A minibinder against the recombination protein NinG

The starting design is a helical minibinder of 67 residues that rests two helices and their connecting loop against recombination protein NinG from Elizabethkingia. All structures and binding effects described here are computed estimates, and experiments would be needed to confirm them.

Target sequence: MPKCRKCGDRFKARFFMQKFCMVNESCISAFIEFTKQEKQKQFQKQCKQDRRSYYAKNKTYTQKVNEVKELAQEYARLRDRDKPCISCRTNHSDIWDGGHYFKAELYRGLILDERNINKQCRRCNRFLGGNEINYRIGLVNRYGEEFVKQLESEANSKRECKWSDEELNQMKAYYKQRIKELKINQ

Starting binder sequence: MNPMERVARLIQEGMFPGISSRQIKLLARFVKRAYTREEETGDSEQAFADFVAAIRRAGIPFDLRGL

Backbone model:
Amino acid sequence: MPKCRKCGDRFKARFFMQKFCMVNESCISAFIEFTKQEKQKQFQKQCKQDRRSYYAKNKTYTQKVNEVKELAQEYARLRDRDKPCISCRTNHSDIWDGGHYFKAELYRGLILDERNINKQCRRCNRFLGGNEINYRIGLVNRYGEEFVKQLESEANSKRECKWSDEELNQMKAYYKQRIKELKINQ
Amino acid sequence: MNPMERVARLIQEGMFPGISSRQIKLLARFVKRAYTREEETGDSEQAFADFVAAIRRAGIPFDLRGL
């Protein structure tokens, strides 16, 4: 026989999973209060789950851009995996970055452009401000002067940019495919 | 179904929305009364009808959609 959760007395259950004896008013009141609290708890749990589902479906523009940027940086690290740091030419780093030649915060139209992203050691990227002079030298050595001048000629017109969802999805698919191709050829 | 189980299901189904702590104590009194009367008379339907009448007269918030 179960024990009443209010009075502690053992009782014969009259319905499934009965937790309170229902013999006196204090035990009946406890049952009503318990049931009210359980329904409130279930409601709060459901609201928390609904909020999480909402945010998963409603990414901001910044979140969408950052998803593509992470793929572009992954692609650059894989593309350049057998090459040294673009700027200081070290082959040794604890962490490898996809470093931007034109800074992402100043040239928003180039943040997702693969010509603007190369494997770079964390020291050059974070602690040397991108090491821009040596970055340019590295780009010229790797891709030639004309490549770098073309990219530089585009930079001023690409300080501001806003892509549509369709454009971002196309760029995402592009980088995913390029990463897949590089992984197959390993 | 006995009156205790019938009332317990109404409470579990949330048929008393917005009920206050004072009203819960009064509702518990009516539940006990209905149970006692059903055991004394054997008339479950009359005991339940009297219970419903009591909660209506007391102004306890009660949603009748399940009845």
């Amino acid at each position: 026989m179960p024990k009443c959760r209010k009075c502690g007395d053992r009782f014969k259950a009259r319905f499934f999973m009965q937790k309170f004896c229902m013999v006196n008013e204090s035990c009946i009141s406890a049952f009503i209060e318990f049931t009210k609290q359980e329904k409130q708890k279930q409601f709060q749990k459901q609201c928390k789950q609904d909020r999480r589902s909402y945010y998963a479906k409603n990414k901001t523009y910044t979140q969408k851009v950052n998803e593509v940027k992470e793929l572009a940086q992954e692609y650059a690290r894989l593309r350049d995996r057998d090459k040294p740091c673009i700027s200081c030419r070290t082959n040794h780093s604890d962490i490898w970055d996809g470093g931007h030649y034109f800074k992402a915060e100043l040239y928003r139209g180039l943040i997702l452009d693969e010509r603007n992203i190369n494997k770079q050691c964390r020291r050059c990227n974070r602690f040397l401000g991108g090491n821009e002079i040596n970055y340019r030298i590295g780009l010229v050595n790797r891709y030639g002067e004309e490549f770098v001048k073309q990219l530089e000629s585009e930079a001023n017109s690409k300080r501001e940019c806003k892509w549509s969802d369709e454009e971002l999805n196309q760029m995402k698919a592009y980088y995913k495919q390029r990463i897949k191709e590089l992984k197959i050829n390993q | 179904m006995n009156p205790m189980e019938r009332v317990a299901r109404l409470i579990q189904e949330g048929m008393f929305p917005g009920i206050s702590s004072r009203q819960i104590k009064l509702l518990a009194r009516f539940v006990k009364r209905a149970y006692t009367r059903e055991e004394e008379t054997g008339d479950s339907e009359q005991a339940f009808a009297d219970f419903v009448a009591a909660i209506r007269r007391a102004g306890i918030p009660f949603d009748l959609r399940g009845l």

In the binder's first helix, Met4, Glu5, Ala8, Ile11 and Gln12 lie along a nonpolar patch formed by the target's Phe15, Met22, Phe31 and Ile32. In its second helix, Ile24, Leu27, Ala28 and Val31 cover the target's Ile28, Ser29 and Ile32, while Tyr35 and Glu39 reach the target's Arg14. The backbones of the binder's Gln12 and Ile19 hydrogen-bond to the target's Lys39 and Lys36, respectively. Each mutant is made from, and compared with, the best design so far, called the baseline.

When introduced into the binder's first helix, Q12W has no appreciable effect on predicted binding. Gln12 lies against the target's Phe31. Tryptophan keeps that contact and adds the target's Phe15, but the backbone hydrogen bond to Lys39 disappears, as does the bond from the binder's Tyr35 to the target's Arg14. Gains and losses may cancel, and the baseline stands.

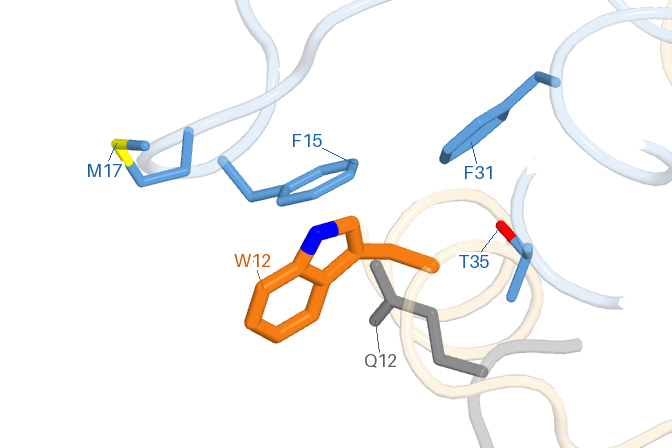
Q12W near the target's Phe15 and Phe31, with the old side chain in gray, the new one in orange and target residues in blue. Only one of the repeated predictions is pictured each time, with dashes for its possible hydrogen bonds; the text follows the consensus of the predictions, so the two can differ.

With A8L and V52Q together, the binder's modelled hold on the target is essentially unchanged. Ala8, in the first helix, touches the target's Phe15 and Phe31, and leucine trades the latter for Met22, one nonpolar partner for another. Position 52, in the third helix, makes no lasting contact with the target as either residue. Neither mutation is kept.

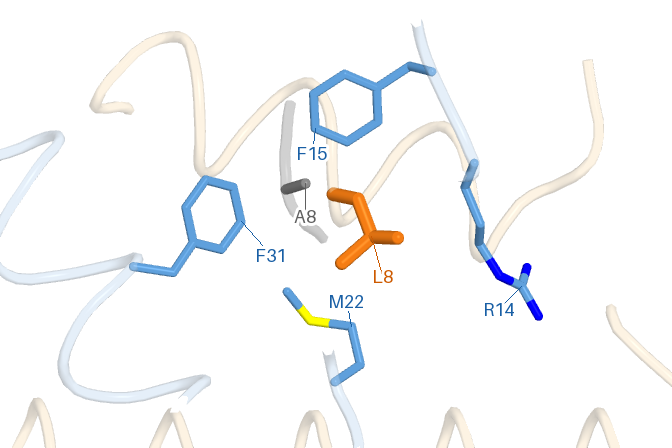
A8L beside the target's Phe15, Met22 and Phe31.

For the pair I11Y and K25R, the model estimates diminished binding. Ile11 of the first helix sits against the target's Phe31 and Ile32, whereas Lys25 of the second only grazes Ser29. The mutant cannot be placed reliably on the target. A bulky, hydroxyl-bearing ring may fit poorly where isoleucine sat, but the two effects cannot be separated, and both mutations are dropped.

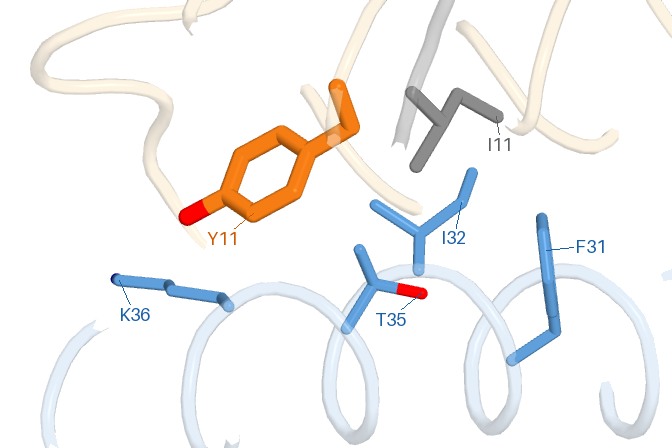
I11Y with the target's Phe31, Ile32, Thr35 and Lys36.

Were the binder to take on I24V, the expected result would be little change in binding. Valine retains this second-helix position's contacts with the target's Ser29 and Ile32 and also meets Glu33. Farther along, the binder's Tyr35 gives up its hydrogen bond to the target's Arg14 and touches Met22. The slightly smaller branched side chain seems to serve equally well, and isoleucine stays.

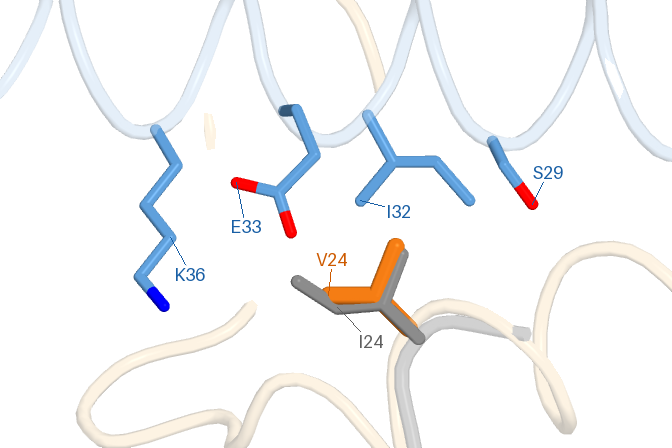
I24V facing the target's Ser29, Ile32 and Glu33.

When introduced into the binder, Q12L is predicted to impair binding severely. No dependable bound arrangement emerges, so there are no new contacts to compare with those of glutamine at the target's Phe31 and Lys39. Loss of the amide alone cannot be the cause, since tryptophan is tolerated here. The contacts leave the difference unexplained, and Gln12 is retained.

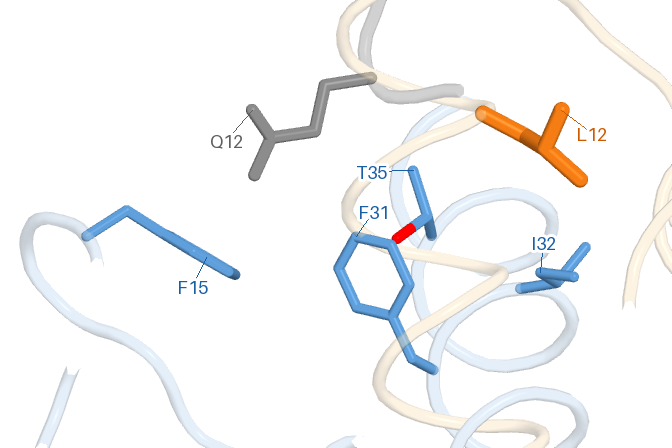
Q12L, laid onto the earlier design's pose, near the target's Phe15, Phe31, Ile32 and Thr35.

With Y35L, the computed hold on the target tightens. Tyr35, in the second helix, leans on the target's Arg14 and hydrogen-bonds to it, while leucine turns to Met22 instead. The binder's Ala8 also reaches Met22, and its Lys32 meets the target's Val23. Leucine suits the greasy, flexible side chain of methionine, and this packing is plausibly worth more than a hydrogen bond that must compete with water. The mutant becomes the baseline.

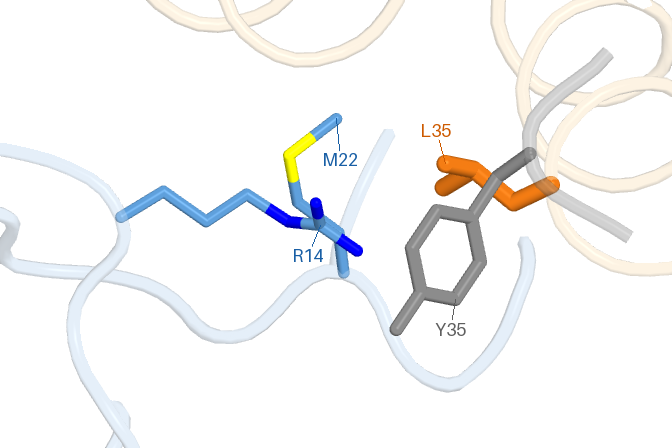
Y35L with the target's Arg14 and Met22.

The model estimates that A28K diminishes binding. Ala28 of the second helix lies against the target's Ile28 and Ser29. Lysine leaves Ile28, extends to Ile32 and forms a salt bridge with Glu33, but the whole binder shifts, and its Ile11 loses both contact with the target's Ile32 and a backbone hydrogen bond to Thr35. The new charge pair apparently fails to repay the disturbed fit, so alanine stays.

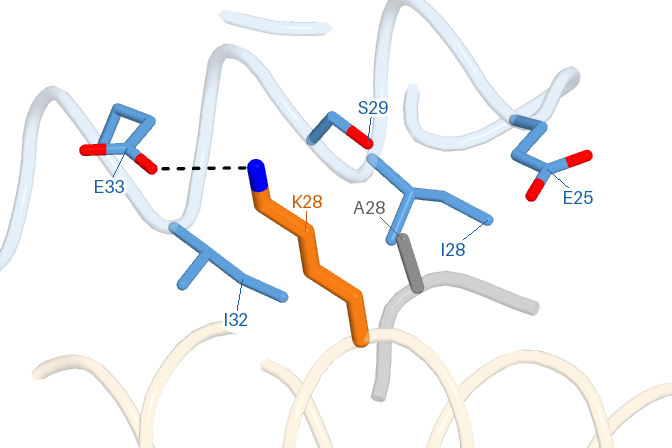
A28K among the target's Ile28, Ser29, Ile32 and Glu33.

Were the binder to take on L27F, the predicted result would be a loss of binding. Leucine and phenylalanine both touch the target's Ile32 from the second helix, so the ring finds no new partner. A few contacts form elsewhere, but the binder's Phe16 parts from the target's Lys36. The extra bulk may unsettle its neighbors, and the mutation is not kept.

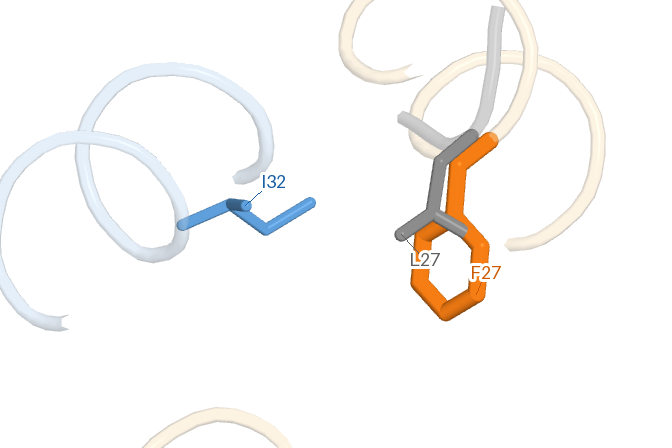
L27F next to the target's Ile32.

When introduced into the connecting loop, G18T greatly improves predicted binding. Neither glycine nor threonine is in sustained contact with the target. The changes appear elsewhere: the binder's Asn2 hydrogen-bonds to the backbone of the target's Arg14, and Met4 settles against Arg14 and Phe15, while Ala8, Ile11 and Gln12 each give up an interaction. Threonine allows fewer backbone conformations than glycine and may reseat the first helix by restraining the loop, although the contacts do not establish this. G18T joins Y35L in the baseline.

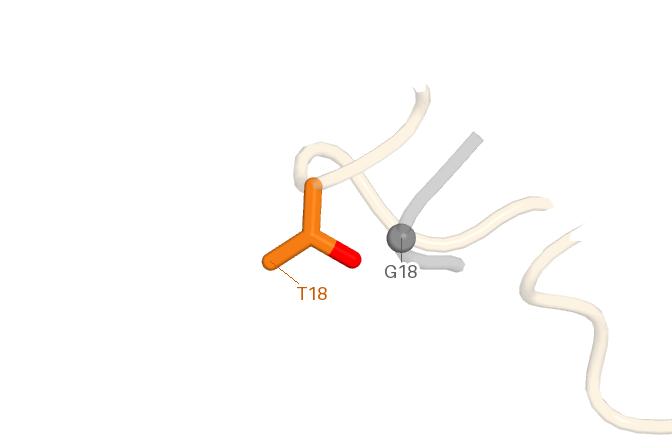
G18T, with no target residue close enough to be drawn.

With A28W, the modelled hold on the target loosens sharply. Where alanine fits against the target's Ile28 and Ser29, tryptophan yields no trustworthy complex. Taken with the lysine mutant, this suggests that the helices approach too closely here for a large side chain, whether charged or aromatic. Ala28 remains.

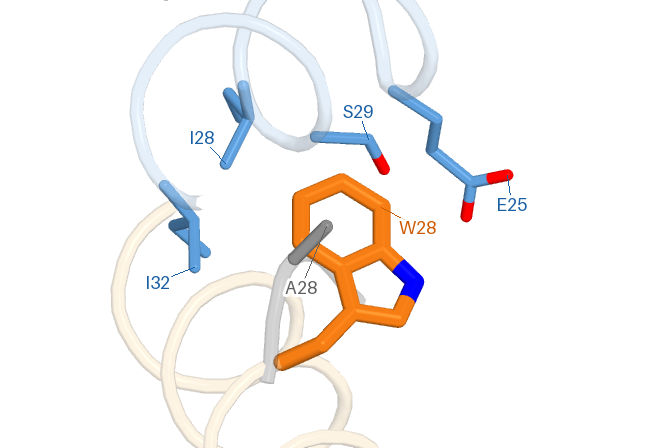
A28W with the target's Glu25, Ile28, Ser29 and Ile32.

The model estimates that F51L leaves binding much as it was. This third-helix position has no persistent contact with the target before or after, so an exchange of nonpolar side chains probably matters little to the interface. The baseline is unchanged.

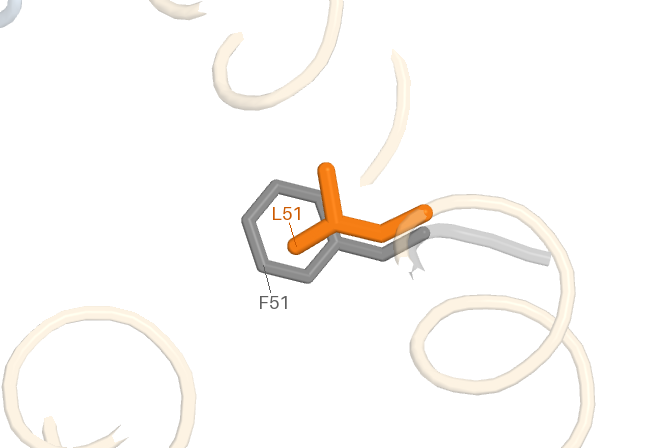
F51L, with no target residue near enough to be shown.

Were the binder to take on L27N, no real change in binding would be expected. Asparagine still touches the target's Ile32, though the binder's Met15 stops resting on the target's Lys39. Since a polar residue of roughly leucine's size is accepted and phenylalanine is not, size seems to count for more here than hydrophobicity. Leucine is retained.

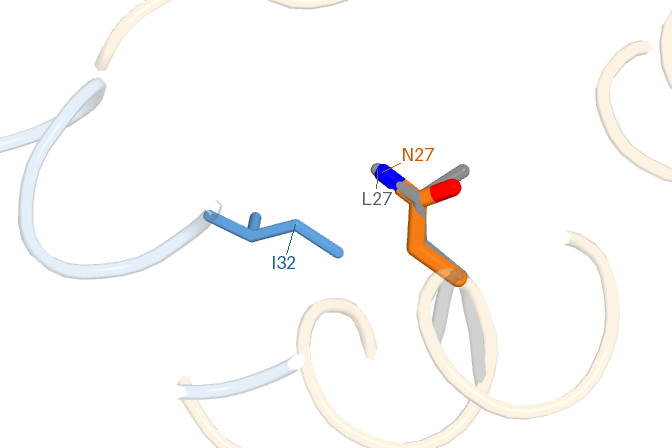
L27N beside the target's Ile32.

When introduced into the binder, A8V has little effect on computed binding. Valine meets the target's Phe15 and Phe31 just as alanine does, while the binder's Ile11 loses touch with the target's Thr35. As the earlier leucine-bearing mutant also suggests, this site has room for modest nonpolar growth without rewarding it. Ala8 stays.

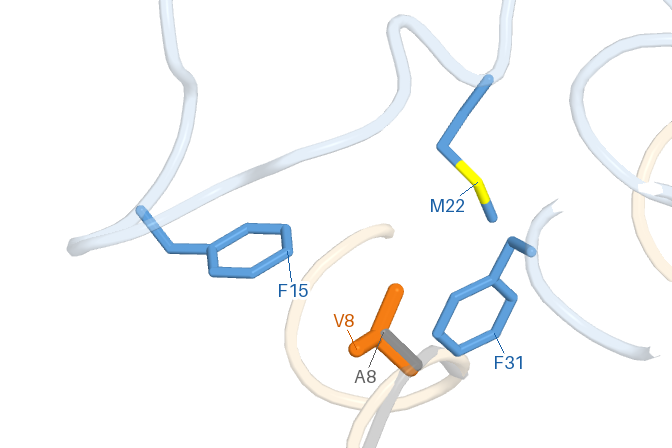
A8V near the target's Phe15, Met22 and Phe31.

With P17K, the predicted hold on the target loosens. Pro17, in the connecting loop, rests on the target's Lys39. The new lysine finds no stable partner, and the binder's Met15 also loses its packing against Lys39. A positive charge is probably unwelcome on this lysine-rich stretch of the target, and the mutation is dropped.

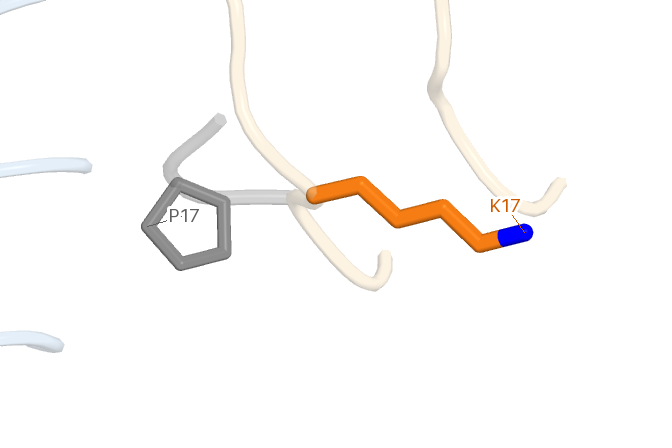
P17K, with the old binder laid onto the new pose and no target residue close enough to be drawn.

For G14R and P17M together, the model estimates a boost in binding. The binder's Gly14, at the end of the first helix, only brushes the target's Lys39, and the arginine replacing it makes no steady contact. Methionine keeps proline's contact with Lys39 and extends to the target's Gln40 and Phe43. Its long, uncharged side chain suits both an aromatic ring and the hydrocarbon stem of lysine. That makes P17M the likelier contributor, though no mutant isolates it. Both mutations are kept.

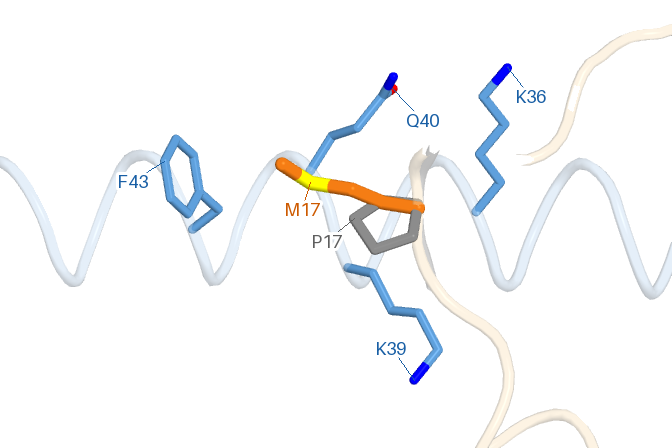
P17M with the target's Lys36, Lys39, Gln40 and Phe43.

The best design therefore carries G14R, P17M, G18T and Y35L. Its interface is modelled with confidence, and it is predicted to bind far better than the starting design.

Final binder sequence: MNPMERVARLIQERMFMTISSRQIKLLARFVKRALTREEETGDSEQAFADFVAAIRRAGIPFDLRGL

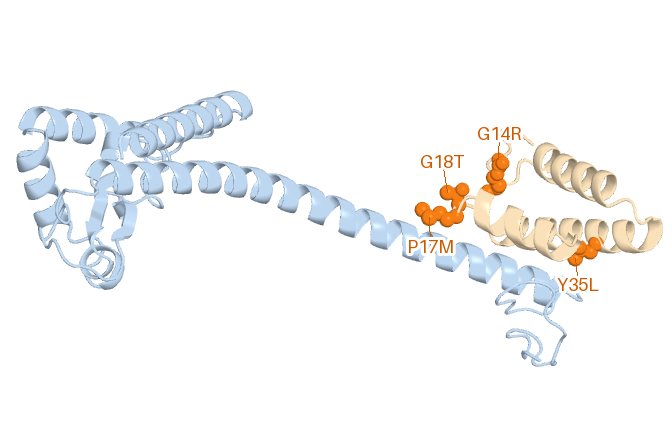
The whole final complex, with the target in pale blue, the binder in pale orange and side chains that differ from the start as orange spheres.

Against this target, the predictions favor mostly nonpolar coverage of Phe15, Met22, Ile28, Phe31 and Ile32, carried by the binder's Met4, Ala8, Ile11, Ile24, Leu27 and Val31 and supplemented by backbone hydrogen bonds to the target's Lys36 and Lys39. Within the binder, they favor a small residue at position 28, branched aliphatic residues at 11 and 24, nothing much bulkier than leucine at 27, and leucine over tyrosine at 35. In the loop, they prefer threonine to glycine at 18 and, with Arg14 alongside, methionine at 17 reaching toward the target's Phe43. They argue against large side chains at 28, leucine at 12, lysine at 17, tyrosine at 11 (tested only with K25R), and salt bridges gained by displacing the binder from its seat.